Interviewer: The target is an isochorismatase-like domain-containing protein from Tissierellia: MKVLVVIDCQNDFIDGTLPAFKAVSMIEYLKNKIKNFKQEVVYTMDTHDENYLNTTEGKNLPVKHCIKNTYGWKLREGIYKENCKIFEKNSFGCIELVKYLEKLYNQKKLESVEFTGICTDICVITNVLLTKAHLPELEIIVDSKACSAVTEKTQLEAIDIMKMCQIKII

The starting design is a 72-residue minibinder: QRFRFSSAAEVNRELREVAAEHQRDIEEEEREGPSASEAERRRRRERRLRFGRILWQLYDAYLQKQAEEAAQ

Backbone model:
């Protein structure tokens, strides 16, 4: 089985409080990839509450975003494929996502995993490398056209680092 | 755009101030209600993207200044 992972495609990261570089056009490309993907799609959602500014993340990046049940927190219209799993997280990485992938892998059900979403240089790379560390023999794929970073420069830097870590870039 | 600050703390304070202004701007737009025109919707979106870009630039400056201070 092949799994498509969609990282944090939420309104705040597209055109809300913390928009990624060219996220609007990337989202349109990703919608088509999701529509044509015939196997399992799973999602993460960055999820904070009103206490965000008091967290370690919030002290370093004091911009409230993805506050649960706000418009900014919701997945972008057209991204969510009905009945697919969603993993909420309050940090850059999502441990529950990796546990789920490991479960499928140990059951001999997981052939490959492809990561997409926002931001290439923060949450995407974190979850890619977290998964690589836990499942070093798994084929892990990133489609660079289906990811948006903070900047064009950091997009290229994140992709290059993932290549050095033996992630398949398409 | 690079910013010129003397310390990471100054950058973080500026980041907080700009973030608060950005949040107030979003809340004001929401109180005004749905935009009546596509042109107004585009202007609101462009303004949010400009604020977002500034916030990300300040965050980058903050991280850079932190690294410089740690190396001293």
């Amino acid at each position: 089985m092949k799994v498509l992972v969609v990282i944090d495609c939420q309104n705040d990261f597209i055109d809300g409080t913390l928009p990624a570089f060219k996220a609007v056009s990337m989202i349109e490309y990703l919608k088509n990839k999701i529509k044509n993907f015939k196997q399992e799609v799973v999602y993460t959602m960055d999820t904070h509450d009103e206490n965000y500014l008091n967290t370690t993340e919030g002290k370093n990046l004091p911009v409230k975003h993805c506050i649960k049940n706000t418009y900014g927190w919701k997945l972008r219209e057209g991204i969510y494929k009905e009945n697919c799993k969603i993993f909420e997280k309050n940090s850059f990485g999502c441990i529950e996502l990796v546990k789920y992938l490991e479960k499928l892998y140990n059951q001999k059900k997981l052939e490959s995993v492809e990561f997409t979403g926002i931001c290439t240089d923060i949450c995407v790379i974190t979850n890619v490398l977290l998964t690589k560390a836990h499942l070093p023999e798994l084929e892990i794929i990133v489609d660079s056209k289906a990811c948006s970073a903070v900047t064009e420069k950091t997009q290229l830097e994140a992709i290059d680092i993932m290549k050095m870590c033996q992630i398949k870039i398409i | 755009q690079r910013f010129r600050f003397s310390s990471a703390a100054e950058v973080n304070r500026e980041l907080r101030e700009v973030a608060a202004e950005h949040q107030r701007d979003i809340e004001e737009e929401e109180r005004e209600g749905p935009s009546a025109s596509e042109a107004e919707r585009r202007r609101r979106r462009e303004r949010r993207l400009r604020f977002g870009r500034i916030l990300w630039q300040l965050y980058d400056a903050y991280l850079q200044k932190q690294a410089e201070e740690a190396a001293q």

How does it sit?

Designer: Its two helices lie against mostly loop residues. The first meets target T17, K59, P62 and V63; the second meets target D15, P19 and N60 to V63, and sets W56 among hydrophobic side chains. All structures and outcomes here are computed, with nothing measured experimentally.

Interviewer: What about N to Q at position 12, R to L at 45, L to F at 55 and W to I at 56?

Designer: N12 hydrogen-bonds to the target's K59 backbone, R45 touches its D15, L55 its V63, and W56 its L18, I122, V150 and P19 backbone. Predicted binding is much weaker. The binder shifts, Q12 disengages and I56 reaches only target V150. Losing the large ring may matter, though no change is isolated.

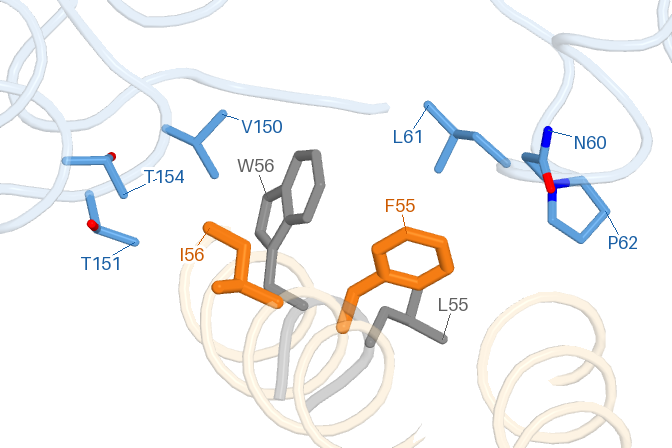
W to I at 56 and L to F at 55 near target L61, P62 and V150, old binder overlaid on the new pose (old side chains gray, new orange, target blue). Here and below, any dashes link polar atoms that lie close in one sampled model; the description keeps to bonds found in a majority of the models.

Interviewer: And N to H at 12, with E to Y at 30?

Designer: N12 has that backbone bond; E30 has no steady partner. The predicted effect is positive. H12 keeps the bond and adds target P62, while Y30 meets target Y71, so both rings plausibly add contact surface. Binder R48 also gains a salt bridge to target D15, though Y62 leaves target N60. This becomes the template for further changes.

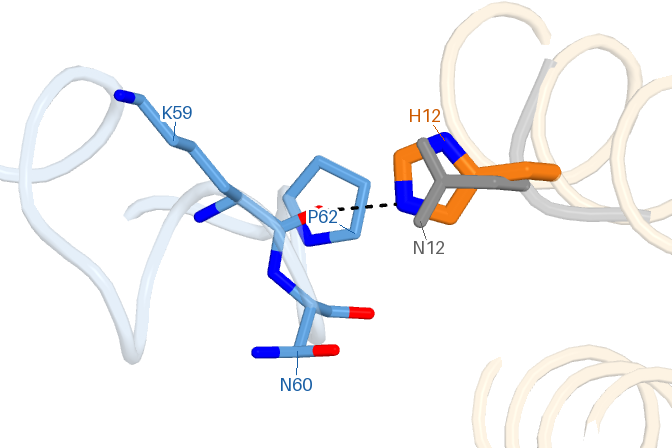
N to H at 12 beside target K59, N60 and P62.

Interviewer: Q to Y at 23 and E to Q at 27?

Designer: Q23 rests against target K64; E27 makes no lasting contact. This mutant is expected to be a far weaker binder. It has no reliable placement, and the old contacts don't explain why.

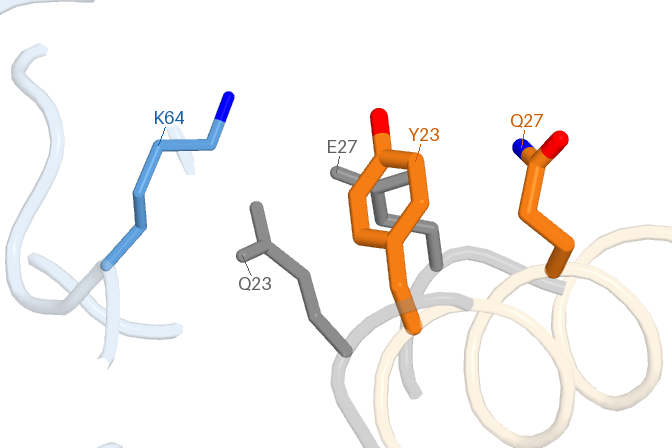
Q to Y at 23 and E to Q at 27 near target K64, overlaid on the template's pose.

Interviewer: H to S at 12, I to H at 26, Y to F at 30 and W to I at 56?

Designer: H12 holds target K59 and P62, I26 covers its G16 and T17, Y30 its Y71, and W56 the hydrophobic patch. The predicted effect is strongly negative, leaving the pose uncertain. Shrinking both H12 and W56 may remove too much support.

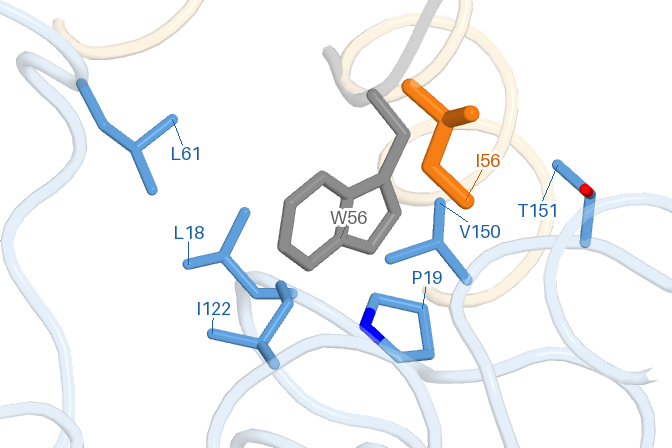
W to I at 56 near target L18, I122 and V150, overlaid on the template's pose.

Interviewer: Q to Y at 23, now with I to V at 26?

Designer: The old residues touch target K64, and G16 and T17, respectively. Predicted binding is about the same, so the template stays. Y23 spans target T17 and K64, and V26 keeps isoleucine's partners. Tyrosine can evidently fit, casting suspicion on the earlier change at 27.

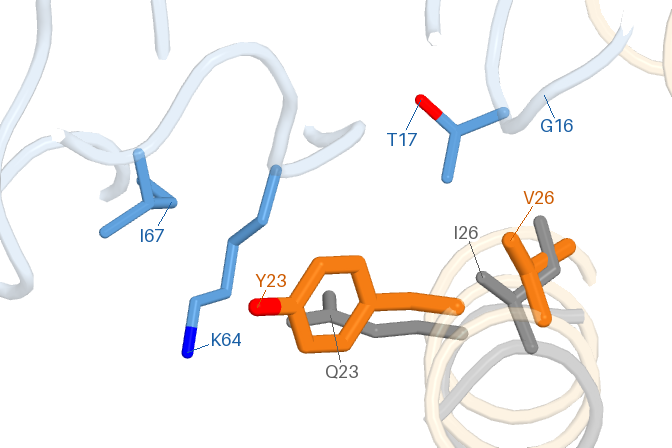
I to V at 26 and Q to Y at 23 beside target G16, T17 and K64.

Interviewer: Q to Y at 23, D to Q at 25, R to Q at 45 and D to L at 60?

Designer: Q23 meets target K64 and R45 target D15; neither aspartate has a steady partner. The set is predicted to improve binding and becomes the template. Y23 adds target T17, Q45 hydrogen-bonds to target D15, and L60 grazes target V150 and T151. The new bond may help, but the credit is shared.

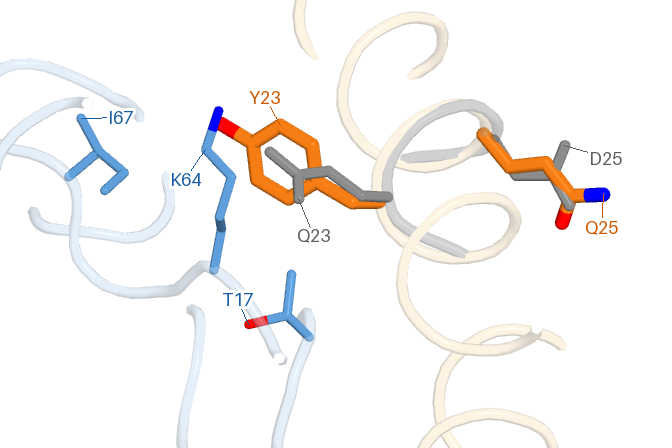
Q to Y at 23 and D to Q at 25, with target T17, K64 and I67.

Interviewer: I to L at 26, R to Y at 48, R to Y at 53 and L to K at 55?

Designer: I26 covers target G16 and T17, R48 grips its D15 by salt bridge and backbone bond, L55 touches its V63, and R53 is free. Predicted binding is far weaker. Y53 reaches target P19 and K55 bonds to target T17, but L26 disengages, Y48 only skims the target, and H22 and Y23 lose its T17. The gains apparently cannot offset those losses.

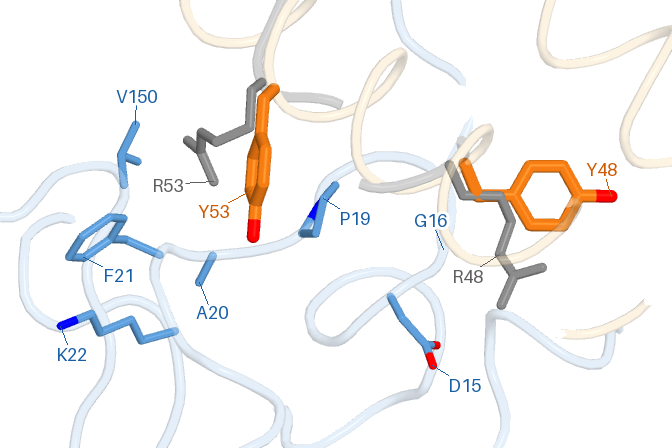
R to Y at 48 and 53 near target D15, G16 and P19.

Interviewer: Q to H at 45 and R to A at 48?

Designer: Both old residues hydrogen-bond to target D15. The pair is predicted to impair binding greatly. The binder moves, and neither replacement holds that aspartate, suggesting its polar partners help fix the pose.

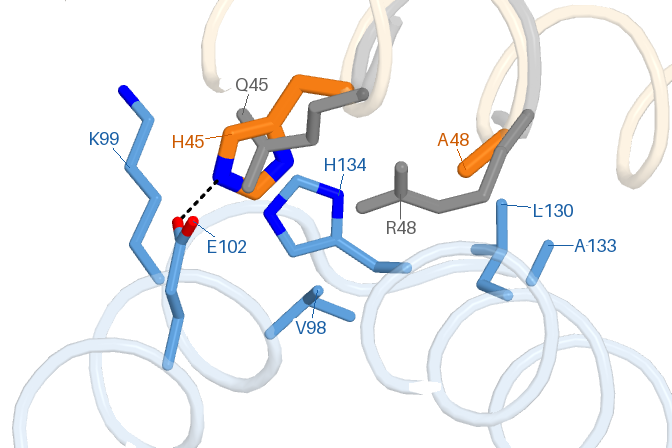
Q to H at 45 and R to A at 48 near target L130 and H134, old binder overlaid on the new pose.

Interviewer: L to M at 15 and R to E at 53?

Designer: L15 leans on target P62; R53 has no steady contact. The predicted effect is neutral, and neither change is kept. Flexible, hydrophobic methionine still covers the proline, and E53 stays unengaged.

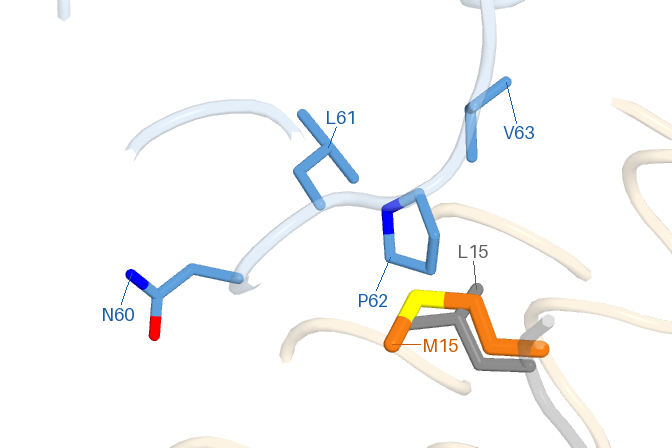
L to M at 15 beside target P62 and V63.

Interviewer: H to F at 22, Y to H at 23, G to N at 52 and Y to A at 59?

Designer: H22 bonds to the target's T17 backbone, Y23 touches its T17 and K64, G52 brushes its T17 and P19, and Y59 covers its N60 and L61. A much weaker binder is expected, with no dependable pose. Phenylalanine cannot make histidine's hydrogen bond, asparagine may crowd the loop, and alanine gives up a ring; any could contribute.

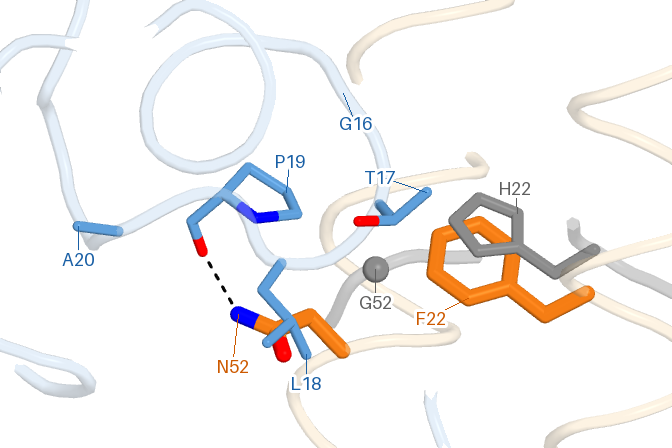
G to N at 52 and H to F at 22 beside target G16 to A20.

Interviewer: R to A at 16, A to I at 19, R to Y at 48 and L to Q at 55?

Designer: In order, they contact target P62, V63, D15 and V63. The predicted effect is sharply negative, and the placement is doubtful. Disturbing both the hydrophobic contacts and the aspartate pairing may be too much.

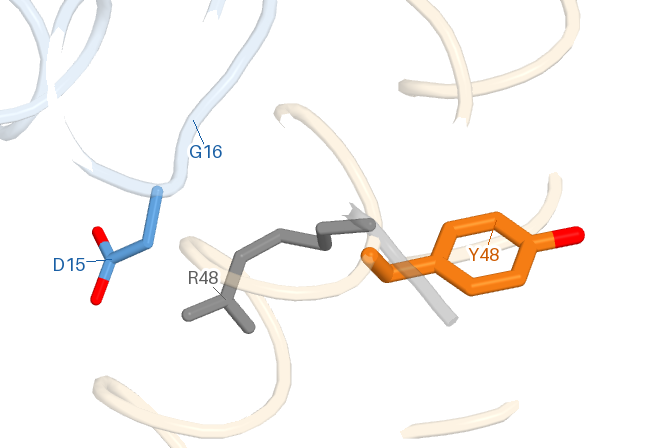
R to Y at 48 near target D15 and G16, overlaid on the template's pose.

Interviewer: L to V at 15 and R to I at 53?

Designer: L15 touches target P62, and R53 nothing consistently. Predicted binding is much weaker, although V15 keeps the proline and I53 stays free. The contacts don't explain it; perhaps these beta-branched residues suit the helices poorly.

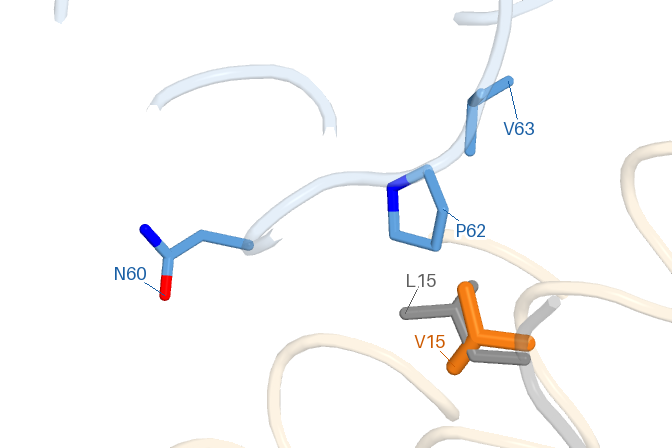
L to V at 15 beside target P62 and V63.

Interviewer: R to A at 24, I to V at 26, E to K at 28 and Y to F at 62?

Designer: I26 covers target G16 and T17, Y62 grazes its N60, and the others lack steady partners. Predicted binding is stronger, making this the template. V26 and F62 keep the same contacts, and R48 loses its salt bridge, so the reason is unclear.

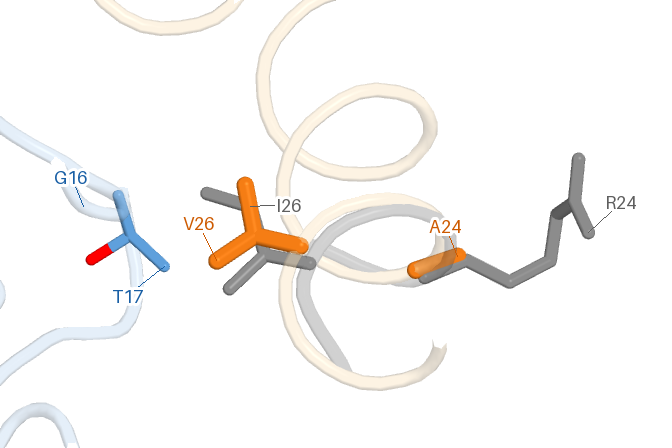
I to V at 26 and R to A at 24, with target G16 and T17.

Interviewer: H to N at 12 and W to V at 56?

Designer: H12 bonds to the target's K59 and N60 backbone and touches its P62. W56 contacts its L18, L61, I122 and V150 and bonds to its P19 backbone. This is predicted to impair binding severely. N12 loses just the N60 bond, whereas V56 retains only V150, so the missing indole is the likelier cause.

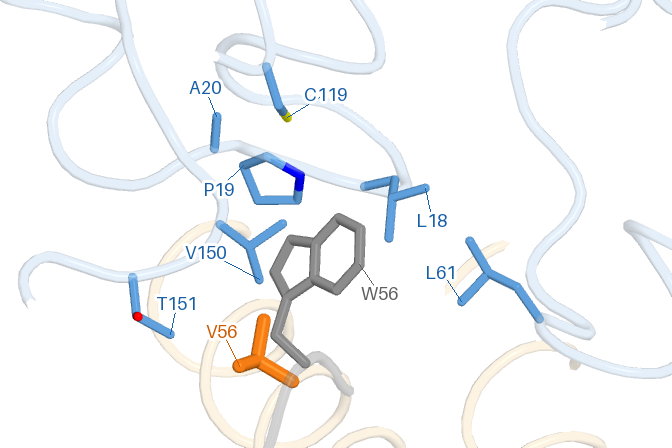
W to V at 56 near target L18, P19, L61 and V150.

Interviewer: V to I at 26 and P to D at 34?

Designer: V26 sits on target G16 and T17; P34, in the binder's loop, has no steady contact. The predicted effect is negative. I26 keeps those partners, but H22 and R48 lose bonds to the target's G16 and D15 backbone. Extra bulk or a looser loop could be responsible.

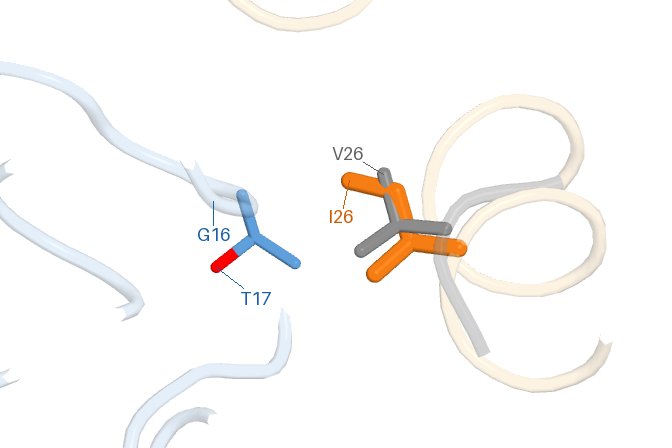
V to I at 26 beside target G16 and T17.

Interviewer: L to I at 15 and L to N at 55?

Designer: The leucines touch target P62 and V63, respectively. This mutant is expected to be a weaker binder. Both contacts persist and N55 bonds to the target's T17 backbone, but H22 loses its backbone bonds. As with lysine, a polar residue at 55 may compete with H22.

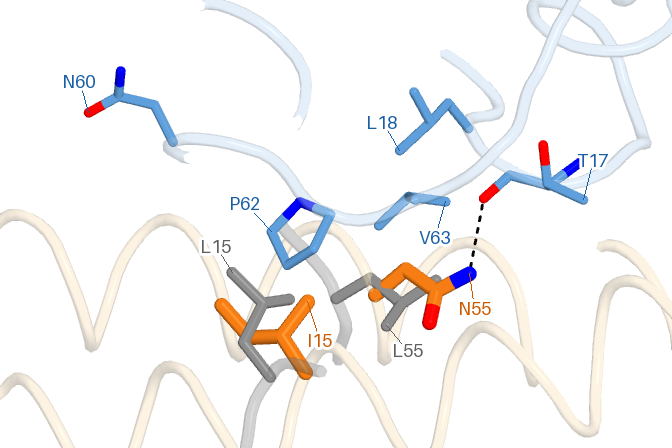
L to N at 55 and L to I at 15 near target T17, P62 and V63.

Interviewer: L to I at 15, V to T at 26, Q to E at 45 and L to Y at 49?

Designer: L15 meets target P62, V26 its G16 and T17, Q45 its D15, and L49 its D15, P19 and V24. Predicted binding is weaker. E45 puts a negative charge near target D15, probably repelling it, while T26 keeps only T17 and Y49 only P19.

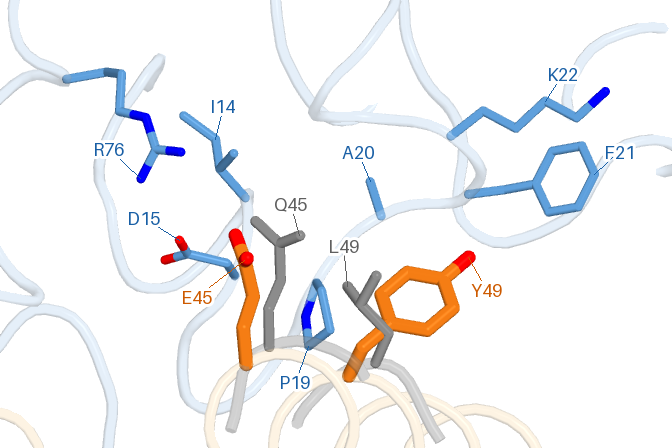
L to Y at 49 and Q to E at 45 near target D15 and P19.

Interviewer: Which design comes out best overall?

Designer: The last template, predicted to bind far more strongly than the start, with a confidently modelled interface. It carries H12, Y23, A24, Q25, V26, K28, Y30, Q45, L60 and F62: QRFRFSSAAEVHRELREVAAEHYAQVEKEYREGPSASEAERRRRQERRLRFGRILWQLYLAFLQKQAEEAAQ

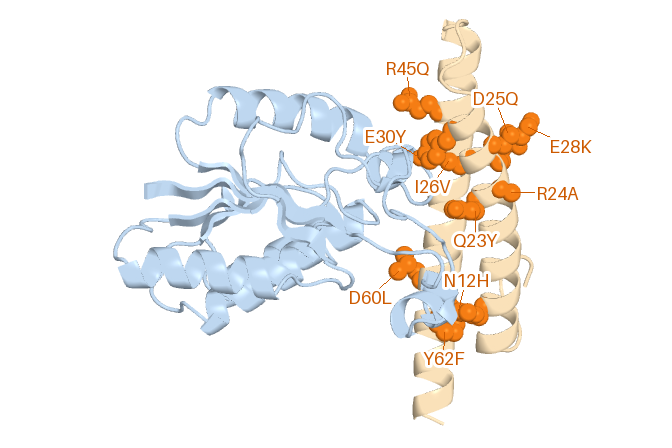
The final complex, target pale blue and binder pale orange, with side chains that differ from the start as orange spheres.

Interviewer: So what does this target want?

Designer: The predictions favor a large aromatic, W56, in the target's hydrophobic patch around L18, L61, I122 and V150. Its D15 suits hydrogen-bond donors, Q45 and R48, with L49 alongside. Its G16 and T17 take bonds from H22 and cover from Y23 and compact V26. Its stretch from K59 to V63 suits H12, leucine or methionine at 15, R16, A19, L55 and Y59. Y30 extends the interface to target D12, Y71 and G72.

Though drawn from combined changes, the predictions argue against shrinking W56, replacing R48, an acid at 45, polar residues at 55 and beta-branched ones at 15.